Scientist: The target is uracil-DNA glycosylase, or possibly one domain of it, and the site combines loops with a helical stretch.

The target sequence is: MSCKWYNLCPLRRYERQGRISGFWADNYCKAAENWKNCKRFQQSQNGVYHPDNMMPDGTIDESLDN

Our first parent sequence, an 86-residue minibinder, is: NIHYSERQKEFILEKFQMMMEEIHRVATDPREKFRAEVFIVDIKDMTMKGADPRELIKIAQKEQLKFSSAMNSVFSMLLSLLRLLA

In silico complex, binder last:
Amino acid sequence: MSCKWYNLCPLRRYERQGRISGFWADNYCKAAENWKNCKRFQQSQNGVYHPDNMMPDGTIDESLDN
Amino acid sequence: NIHYSERQKEFILEKFQMMMEEIHRVATDPREKFRAEVFIVDIKDMTMKGADPRELIKIAQKEQLKFSSAMNSVFSMLLSLLRLLA
């Protein structure tokens, strides 16, 4: 079981562009025991704004476009 | 509830992915971009769970009124997909 936003999440775009590795997908997005701990998921569920370049642990990667 | 085949689900998901890319391309306001993304994901989820496309069309037409004209292409793509499924 994985995050219901997986295929539509902005992180997929960064991965396709080679801008980030598969680390976040492997440890959050596709992790059956950890995807619910993703800050992006939690904020989306609650209607709380977050930028595209916020990682699942809540950190902002300023090197990525928003 | 409508049941889609796996092949149909792949087609539908591809179309929603294109809508997300279009939001990224056309959005000028980050908060509007976020609201659009949440809405598109919600409609995708309802579609994949078998919600009636005709009801989703009504929901989408009403929701479009809450967005700037920058989002018109996104809603056009969404409505085209839903009408195909109806």

Colleague: The structures and binding effects here are model predictions, so experiments might show something different. The binder's first helix lies against target Asn7, Leu8, Arg13 and Arg16. Its second meets two target loop segments, Lys4 to Leu8 and Gly47 to Asp52.

Scientist: Do the binder mutations Phe16Tyr, Phe34Tyr and Lys44Arg together reduce affinity?

Colleague: Yes, predicted affinity falls sharply. In the parent, Phe16 and Lys44 rest against target Leu8, Lys44 hydrogen-bonds to the backbone of target Lys4, and Phe34 covers target Gly47 through His50. Although the swaps are conservative, the mutant has no reliable pose, and none can be blamed individually.

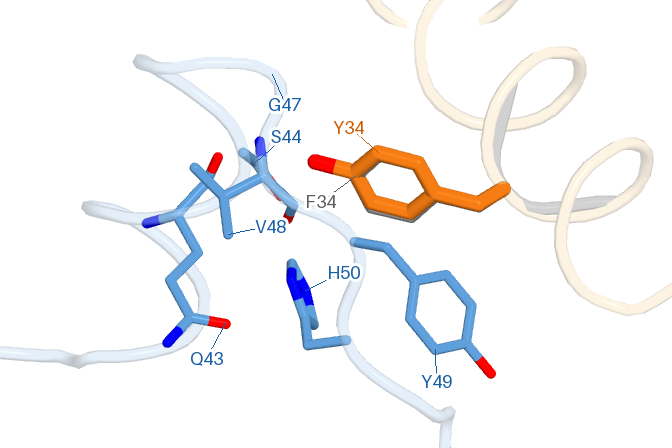
Phe34Tyr overlaid on the parent's pose near target Val48 to His50, with the old side chain gray, the new orange and target residues blue. Throughout, dashed lines are the polar contacts of just the one model drawn; the text counts only contacts that most of the models share.

Scientist: Is Phe34His alone an improvement over the parent sequence?

Colleague: No, it's a large predicted step backward, with no dependable placement on the target. Histidine keeps a ring but is smaller and more polar, so it probably covers the loop around target Tyr49 poorly.

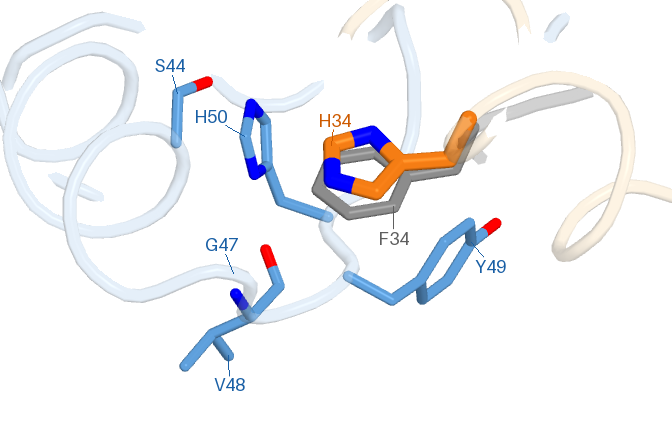
Phe34His beside target Ser44 and Gly47 to His50.

Scientist: Consider Ile2Tyr, His24Ser and Arg31Glu. Do they raise, lower or preserve binding?

Colleague: They lower predicted binding greatly. Ile2, in a binder loop, has no stable contact, while His24 leans on target Arg13 and Arg31 on target Tyr49. Shortening one contact residue and reversing the other's charge could both matter, but the mutant's pose is too uncertain to tell.

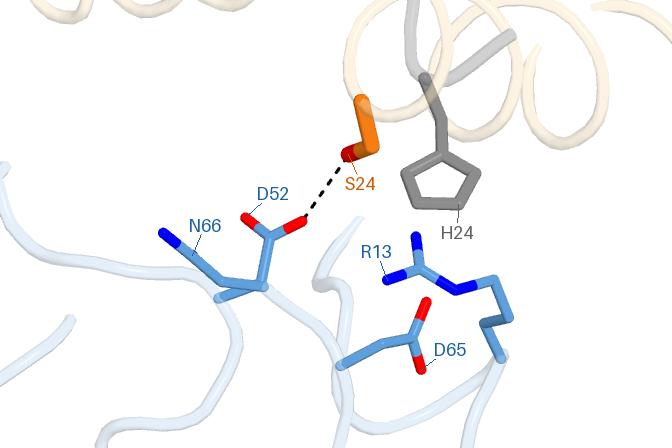
His24Ser with target Arg13, Asp52, Asp65 and Asn66.

Scientist: Does Glu21Asp weaken binding?

Colleague: No, modelled affinity seems steady. Either acid at this first-helix position forms a salt bridge with target Arg16, so the shorter reach appears sufficient. The parent sequence stays unchanged.

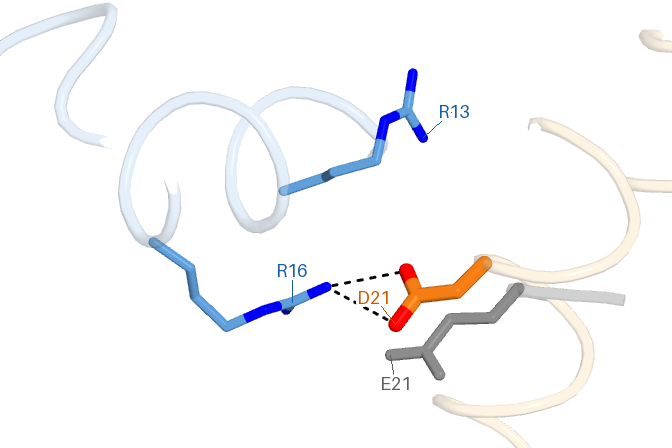
Glu21Asp with target Arg13 and Arg16.

Scientist: Is the mutant with His24Asp, Arg31Tyr and Lys44Tyr an improvement?

Colleague: Yes, a predicted improvement, and it becomes the parent sequence. Asp24 turns simple packing against target Arg13 into a salt bridge, despite sitting near the negative target Asp52. Tyr31 retains contact with target Tyr49, and Tyr44 with target Leu8. Hydrogen bonds from binder positions 44 and 17 to the backbones of target Lys4 and Asn7, respectively, disappear. The new charge pair may outweigh those losses, but either tyrosine could also contribute.

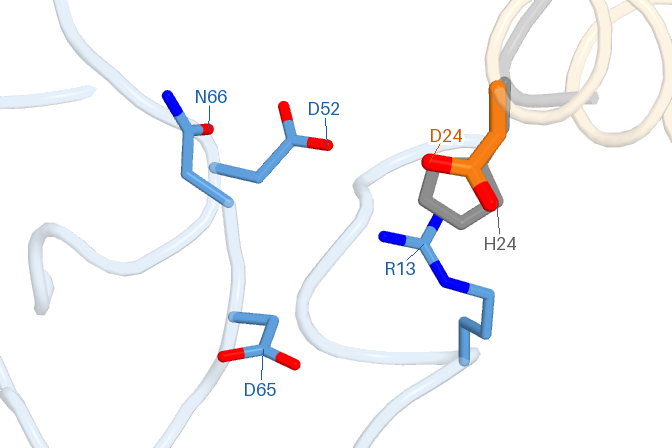
His24Asp with target Arg13, Asp52, Asp65 and Asn66.

Scientist: Take Pro30Ile, Phe34Trp and Tyr44Lys. What happens to binding?

Colleague: It drops steeply in the prediction, leaving no convincing pose. The parent's Pro30 and Phe34 both touch target Tyr49, so bulkier replacements may crowd that loop. Tyr44Lys also removes a ring from beside target Leu8, and these effects can't be separated.

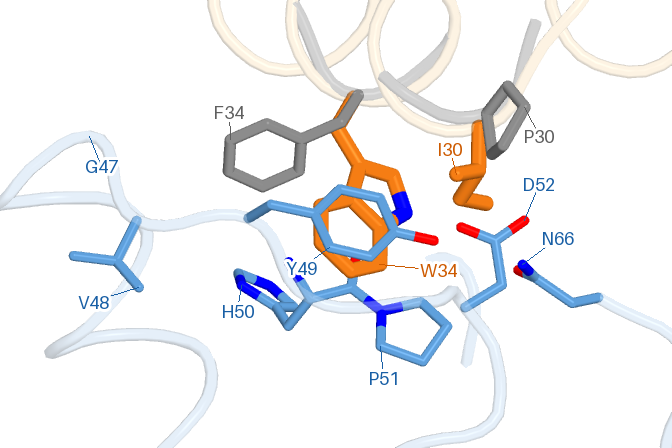
Phe34Trp and Pro30Ile overlaid on the parent's pose near target Gly47 to Asp52.

Scientist: Does Phe34Thr reduce affinity?

Colleague: Yes, computed affinity decreases greatly. Threonine touches target Gly47 and Tyr49 but loses target Val48 and His50. Elsewhere, binder Val38 meets target Ser44 and binder Tyr44 hydrogen-bonds to target Asn7, yet those gains apparently can't replace the ring's broad packing.

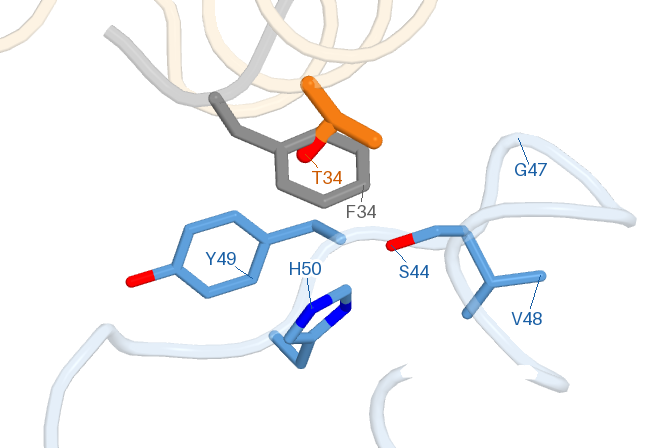
Phe34Thr beside target Ser44 and Gly47 to His50.

Scientist: Do Phe34Leu, Val41Ala and Asp45Glu improve on the parent?

Colleague: No, they're a major predicted setback, and the binder's placement becomes uncertain. Along the parent's second helix, Phe34 meets target Val48 to His50, Val41 meets target Trp5 and Leu8, and Asp45 meets target Lys4. Trimming hydrophobic side chains at both loop segments is a plausible cause.

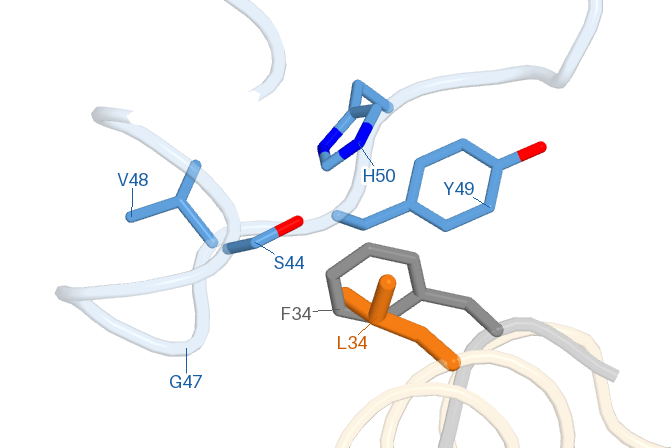
Phe34Leu beside target Ser44 and Gly47 to His50.

Scientist: Consider Met20Ser, Val41Ala and Tyr44Arg. Does binding rise, fall or hold?

Colleague: It's predicted to fall a long way. All the original side chains nestle against target Leu8, Met20 from the first helix and the others from the second. Small or charged replacements probably dismantle that hydrophobic enclosure, though there is no trustworthy pose to confirm it.

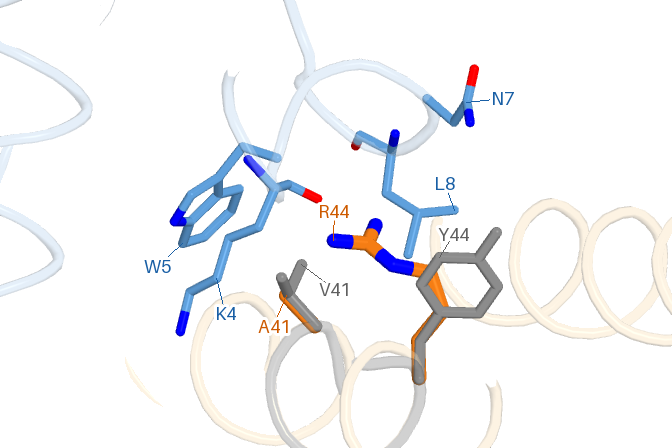
Val41Ala and Tyr44Arg overlaid on the parent's pose near target Lys4, Trp5, Asn7 and Leu8.

Scientist: Does Tyr44Leu cost affinity?

Colleague: Yes, modelled affinity decreases. Leucine still touches target Leu8, so the contacts alone don't explain the loss. Tyrosine's broader face or its hydroxyl may offer something that an aliphatic side chain lacks.

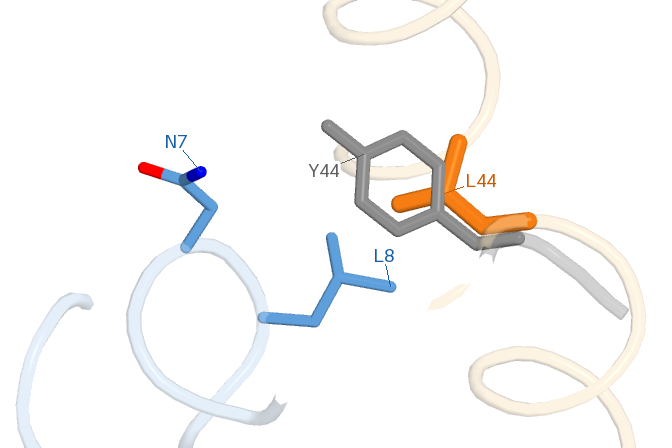
Tyr44Leu with target Asn7 and Leu8.

Scientist: Is Phe34Leu by itself an improvement?

Colleague: No, it's a big step backward in the prediction, with no well-defined pose. This mutation is damaging even without its earlier companions. Hydrophobicity alone seems insufficient against target Val48 to His50, where a flat ring probably fits better than a branched chain.

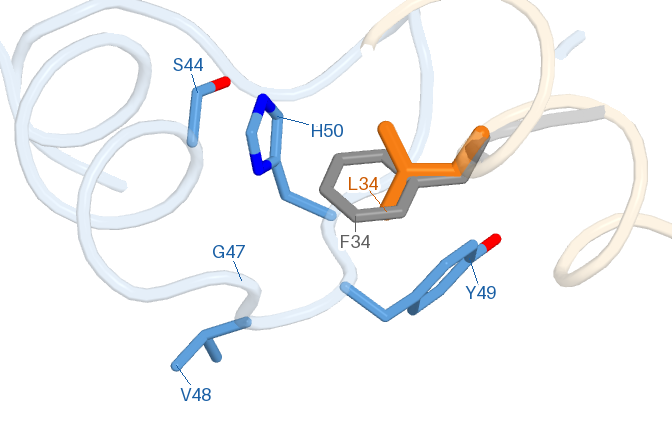
Phe34Leu overlaid on the parent's pose near target Ser44 and Gly47 to His50.

Scientist: Does Asp42Asn raise, lower or preserve binding?

Colleague: It preserves predicted binding. Asp42, on the second helix, forms a salt bridge with target Lys4, whereas asparagine only grazes target Trp5. That bridge may be worth little, as is common when water competes for the charges. The parent keeps Asp42.

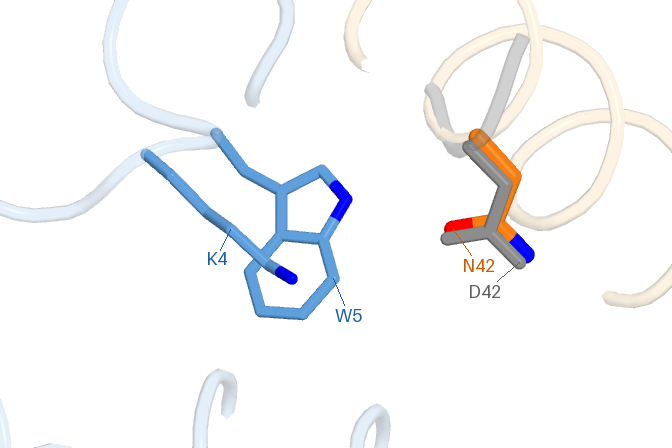
Asp42Asn with target Lys4 and Trp5.

Scientist: Does Phe34Gln reduce affinity?

Colleague: Yes, expected affinity decreases, though less severely than with histidine, threonine or leucine. Glutamine stays against target Tyr49 and hydrogen-bonds to the backbone of target Val48 and His50. Those bonds may partly repay the lost aromatic packing.

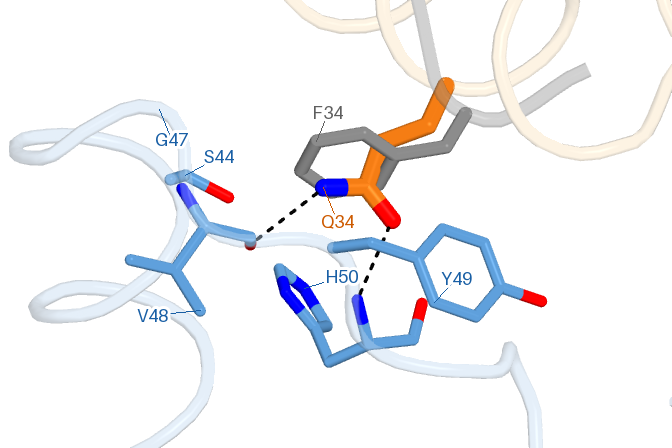
Phe34Gln beside target Ser44 and Gly47 to His50.

Scientist: Is Val41Ile better than the parent sequence?

Colleague: Yes, it's predicted to be better, and it is carried forward. Isoleucine touches target Trp5 and Leu8 just as valine does. Its extra carbon probably fills the space beside these hydrophobic residues more snugly, improving the fit without a new partner.

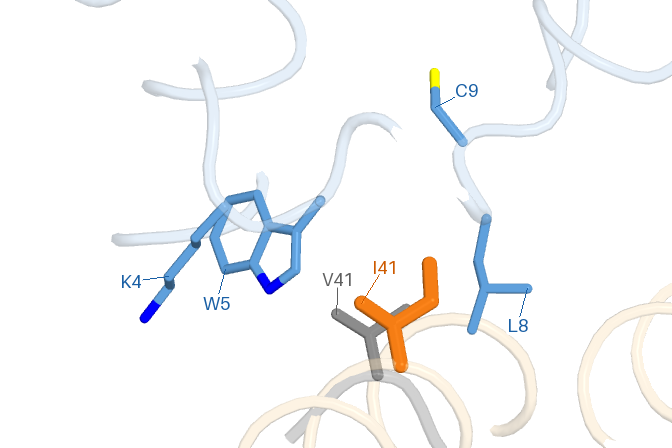
Val41Ile with target Lys4, Trp5, Leu8 and Cys9.

Scientist: Consider Gln17Met. Which way does binding go?

Colleague: It holds level in the prediction. On the first helix, methionine keeps glutamine's contact with target Leu8 and also reaches target Arg16. The added contact brings no evident benefit, so the mutation isn't kept.

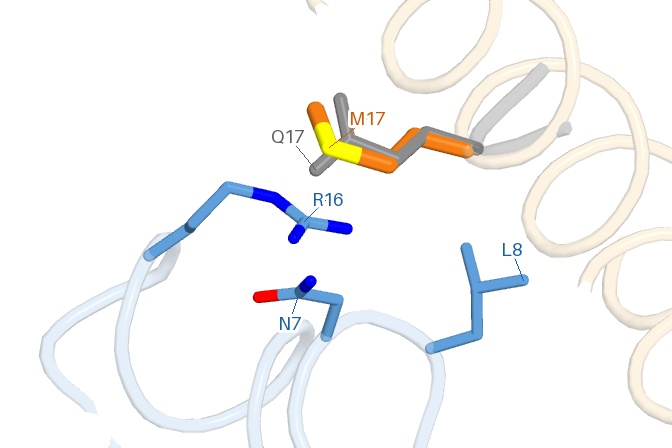
Gln17Met with target Asn7, Leu8 and Arg16.

Scientist: Does Gln17Thr lower affinity?

Colleague: No, computed affinity increases, and Thr17 joins the parent sequence. Glutamine rests against target Leu8, while threonine merely brushes target Leu8 and Arg16, so the contacts don't account for the gain. Perhaps a compact, less flexible side chain is easier to accommodate.

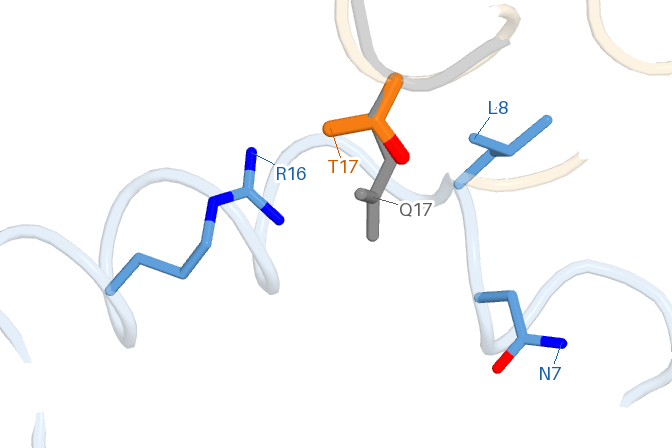
Gln17Thr with target Asn7, Leu8 and Arg16.

Scientist: Is Tyr31Ile an improvement?

Colleague: No, it's predicted to be on par, and Tyr31 stays. Both side chains lie against target Tyr49, suggesting that this second-helix position can supply its packing without an aromatic ring.

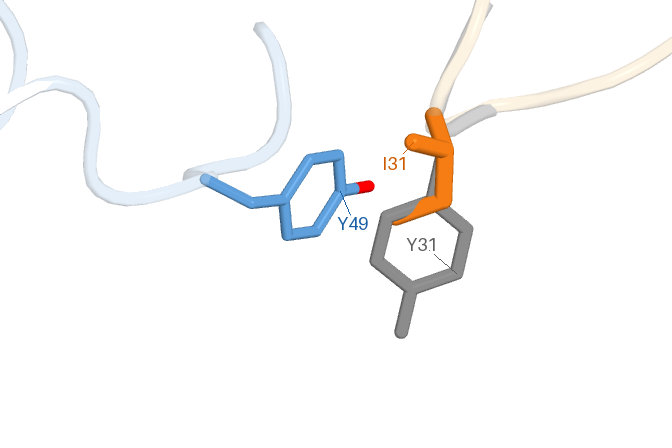
Tyr31Ile with target Tyr49.

Scientist: Take Glu21Lys, Asp24Asn and Phe34Tyr. Do they raise, lower or preserve binding?

Colleague: They lower modelled binding. Lys21 puts a positive charge beside target Arg16 where there was a salt bridge, and Asn24 trades the bridge to target Arg13 for a hydrogen bond. Tyr34 keeps the ring's packing and adds a hydrogen bond to the backbone of target Val48. The lost charge pairs are the likelier cause, but tyrosine's own effect isn't isolated.

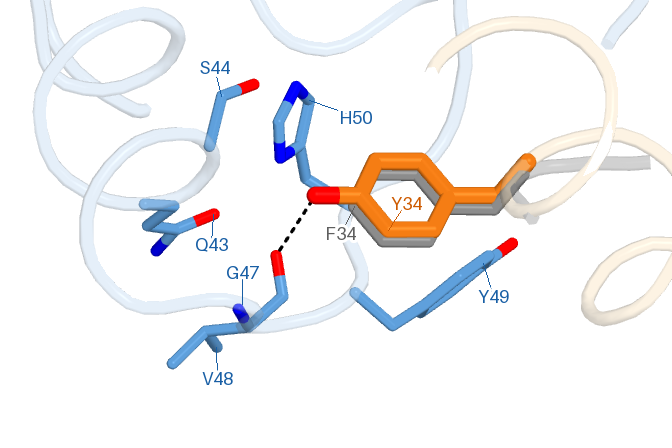
Phe34Tyr beside target Gln43, Ser44 and Gly47 to His50.

Scientist: Do Glu21Asp, Asp45Asn and Met46Leu reduce affinity?

Colleague: No, predicted affinity increases, and all three are kept. Asp21 maintains the salt bridge with target Arg16. On the second helix, Asp45 has no persistent contact in this parent, whereas Asn45 hydrogen-bonds to the backbone of target Lys4. Neither Met46 nor Leu46 steadily touches the target. Since Glu21Asp alone is neutral in the starting sequence, the new bond is a tempting explanation, though unproven.

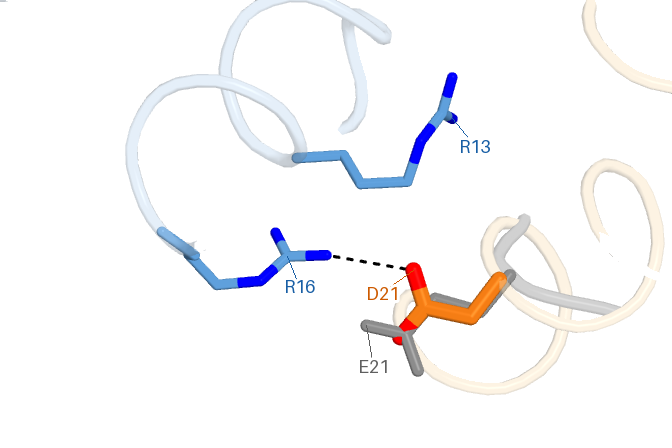
Glu21Asp with target Arg13 and Arg16.

Scientist: Which design comes out best overall?

Colleague: That latest mutant, which is predicted to bind far better than the start. It carries Gln17Thr, Glu21Asp, His24Asp, Arg31Tyr, Val41Ile, Lys44Tyr, Asp45Asn and Met46Leu.

Its sequence is: NIHYSERQKEFILEKFTMMMDEIDRVATDPYEKFRAEVFIIDIYNLTMKGADPRELIKIAQKEQLKFSSAMNSVFSMLLSLLRLLA

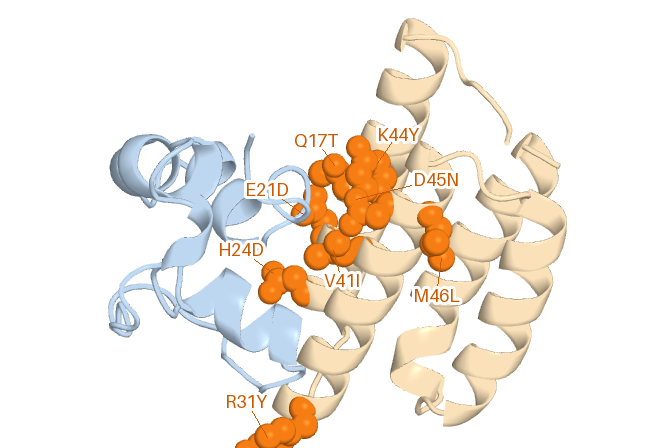
The final complex, with the target pale blue, the binder pale orange and side chains that differ from the start as orange spheres.

Scientist: So what does this target want from a binder?

Colleague: The predictions favor a hydrophobic enclosure for target Leu8, built from binder Leu13, Phe16, Met20, Ile41 and Tyr44. Isoleucine does better than valine at 41, and tyrosine better than leucine at 44, where it also hydrogen-bonds to target Asn7 in the final design. Nearby, compact threonine is preferred at 17, and Asn45 offers an amide to the backbone of target Lys4.

Against target Val48 to His50, they favor phenylalanine at binder position 34, flanked by Pro30 and either tyrosine or isoleucine at 31. They also favor acids at binder positions 21 and 24, facing target Arg16 and Arg13, although that evidence comes from combined mutations. Binder Lys33 pairs with target Asp52, but its importance is untested.

Above all, the predictions argue against replacing Phe34, since every single substitution tried there loses ground. More tentatively, they warn against small or charged side chains at binder positions 20, 41 and 44, and against a positive charge facing target Arg16.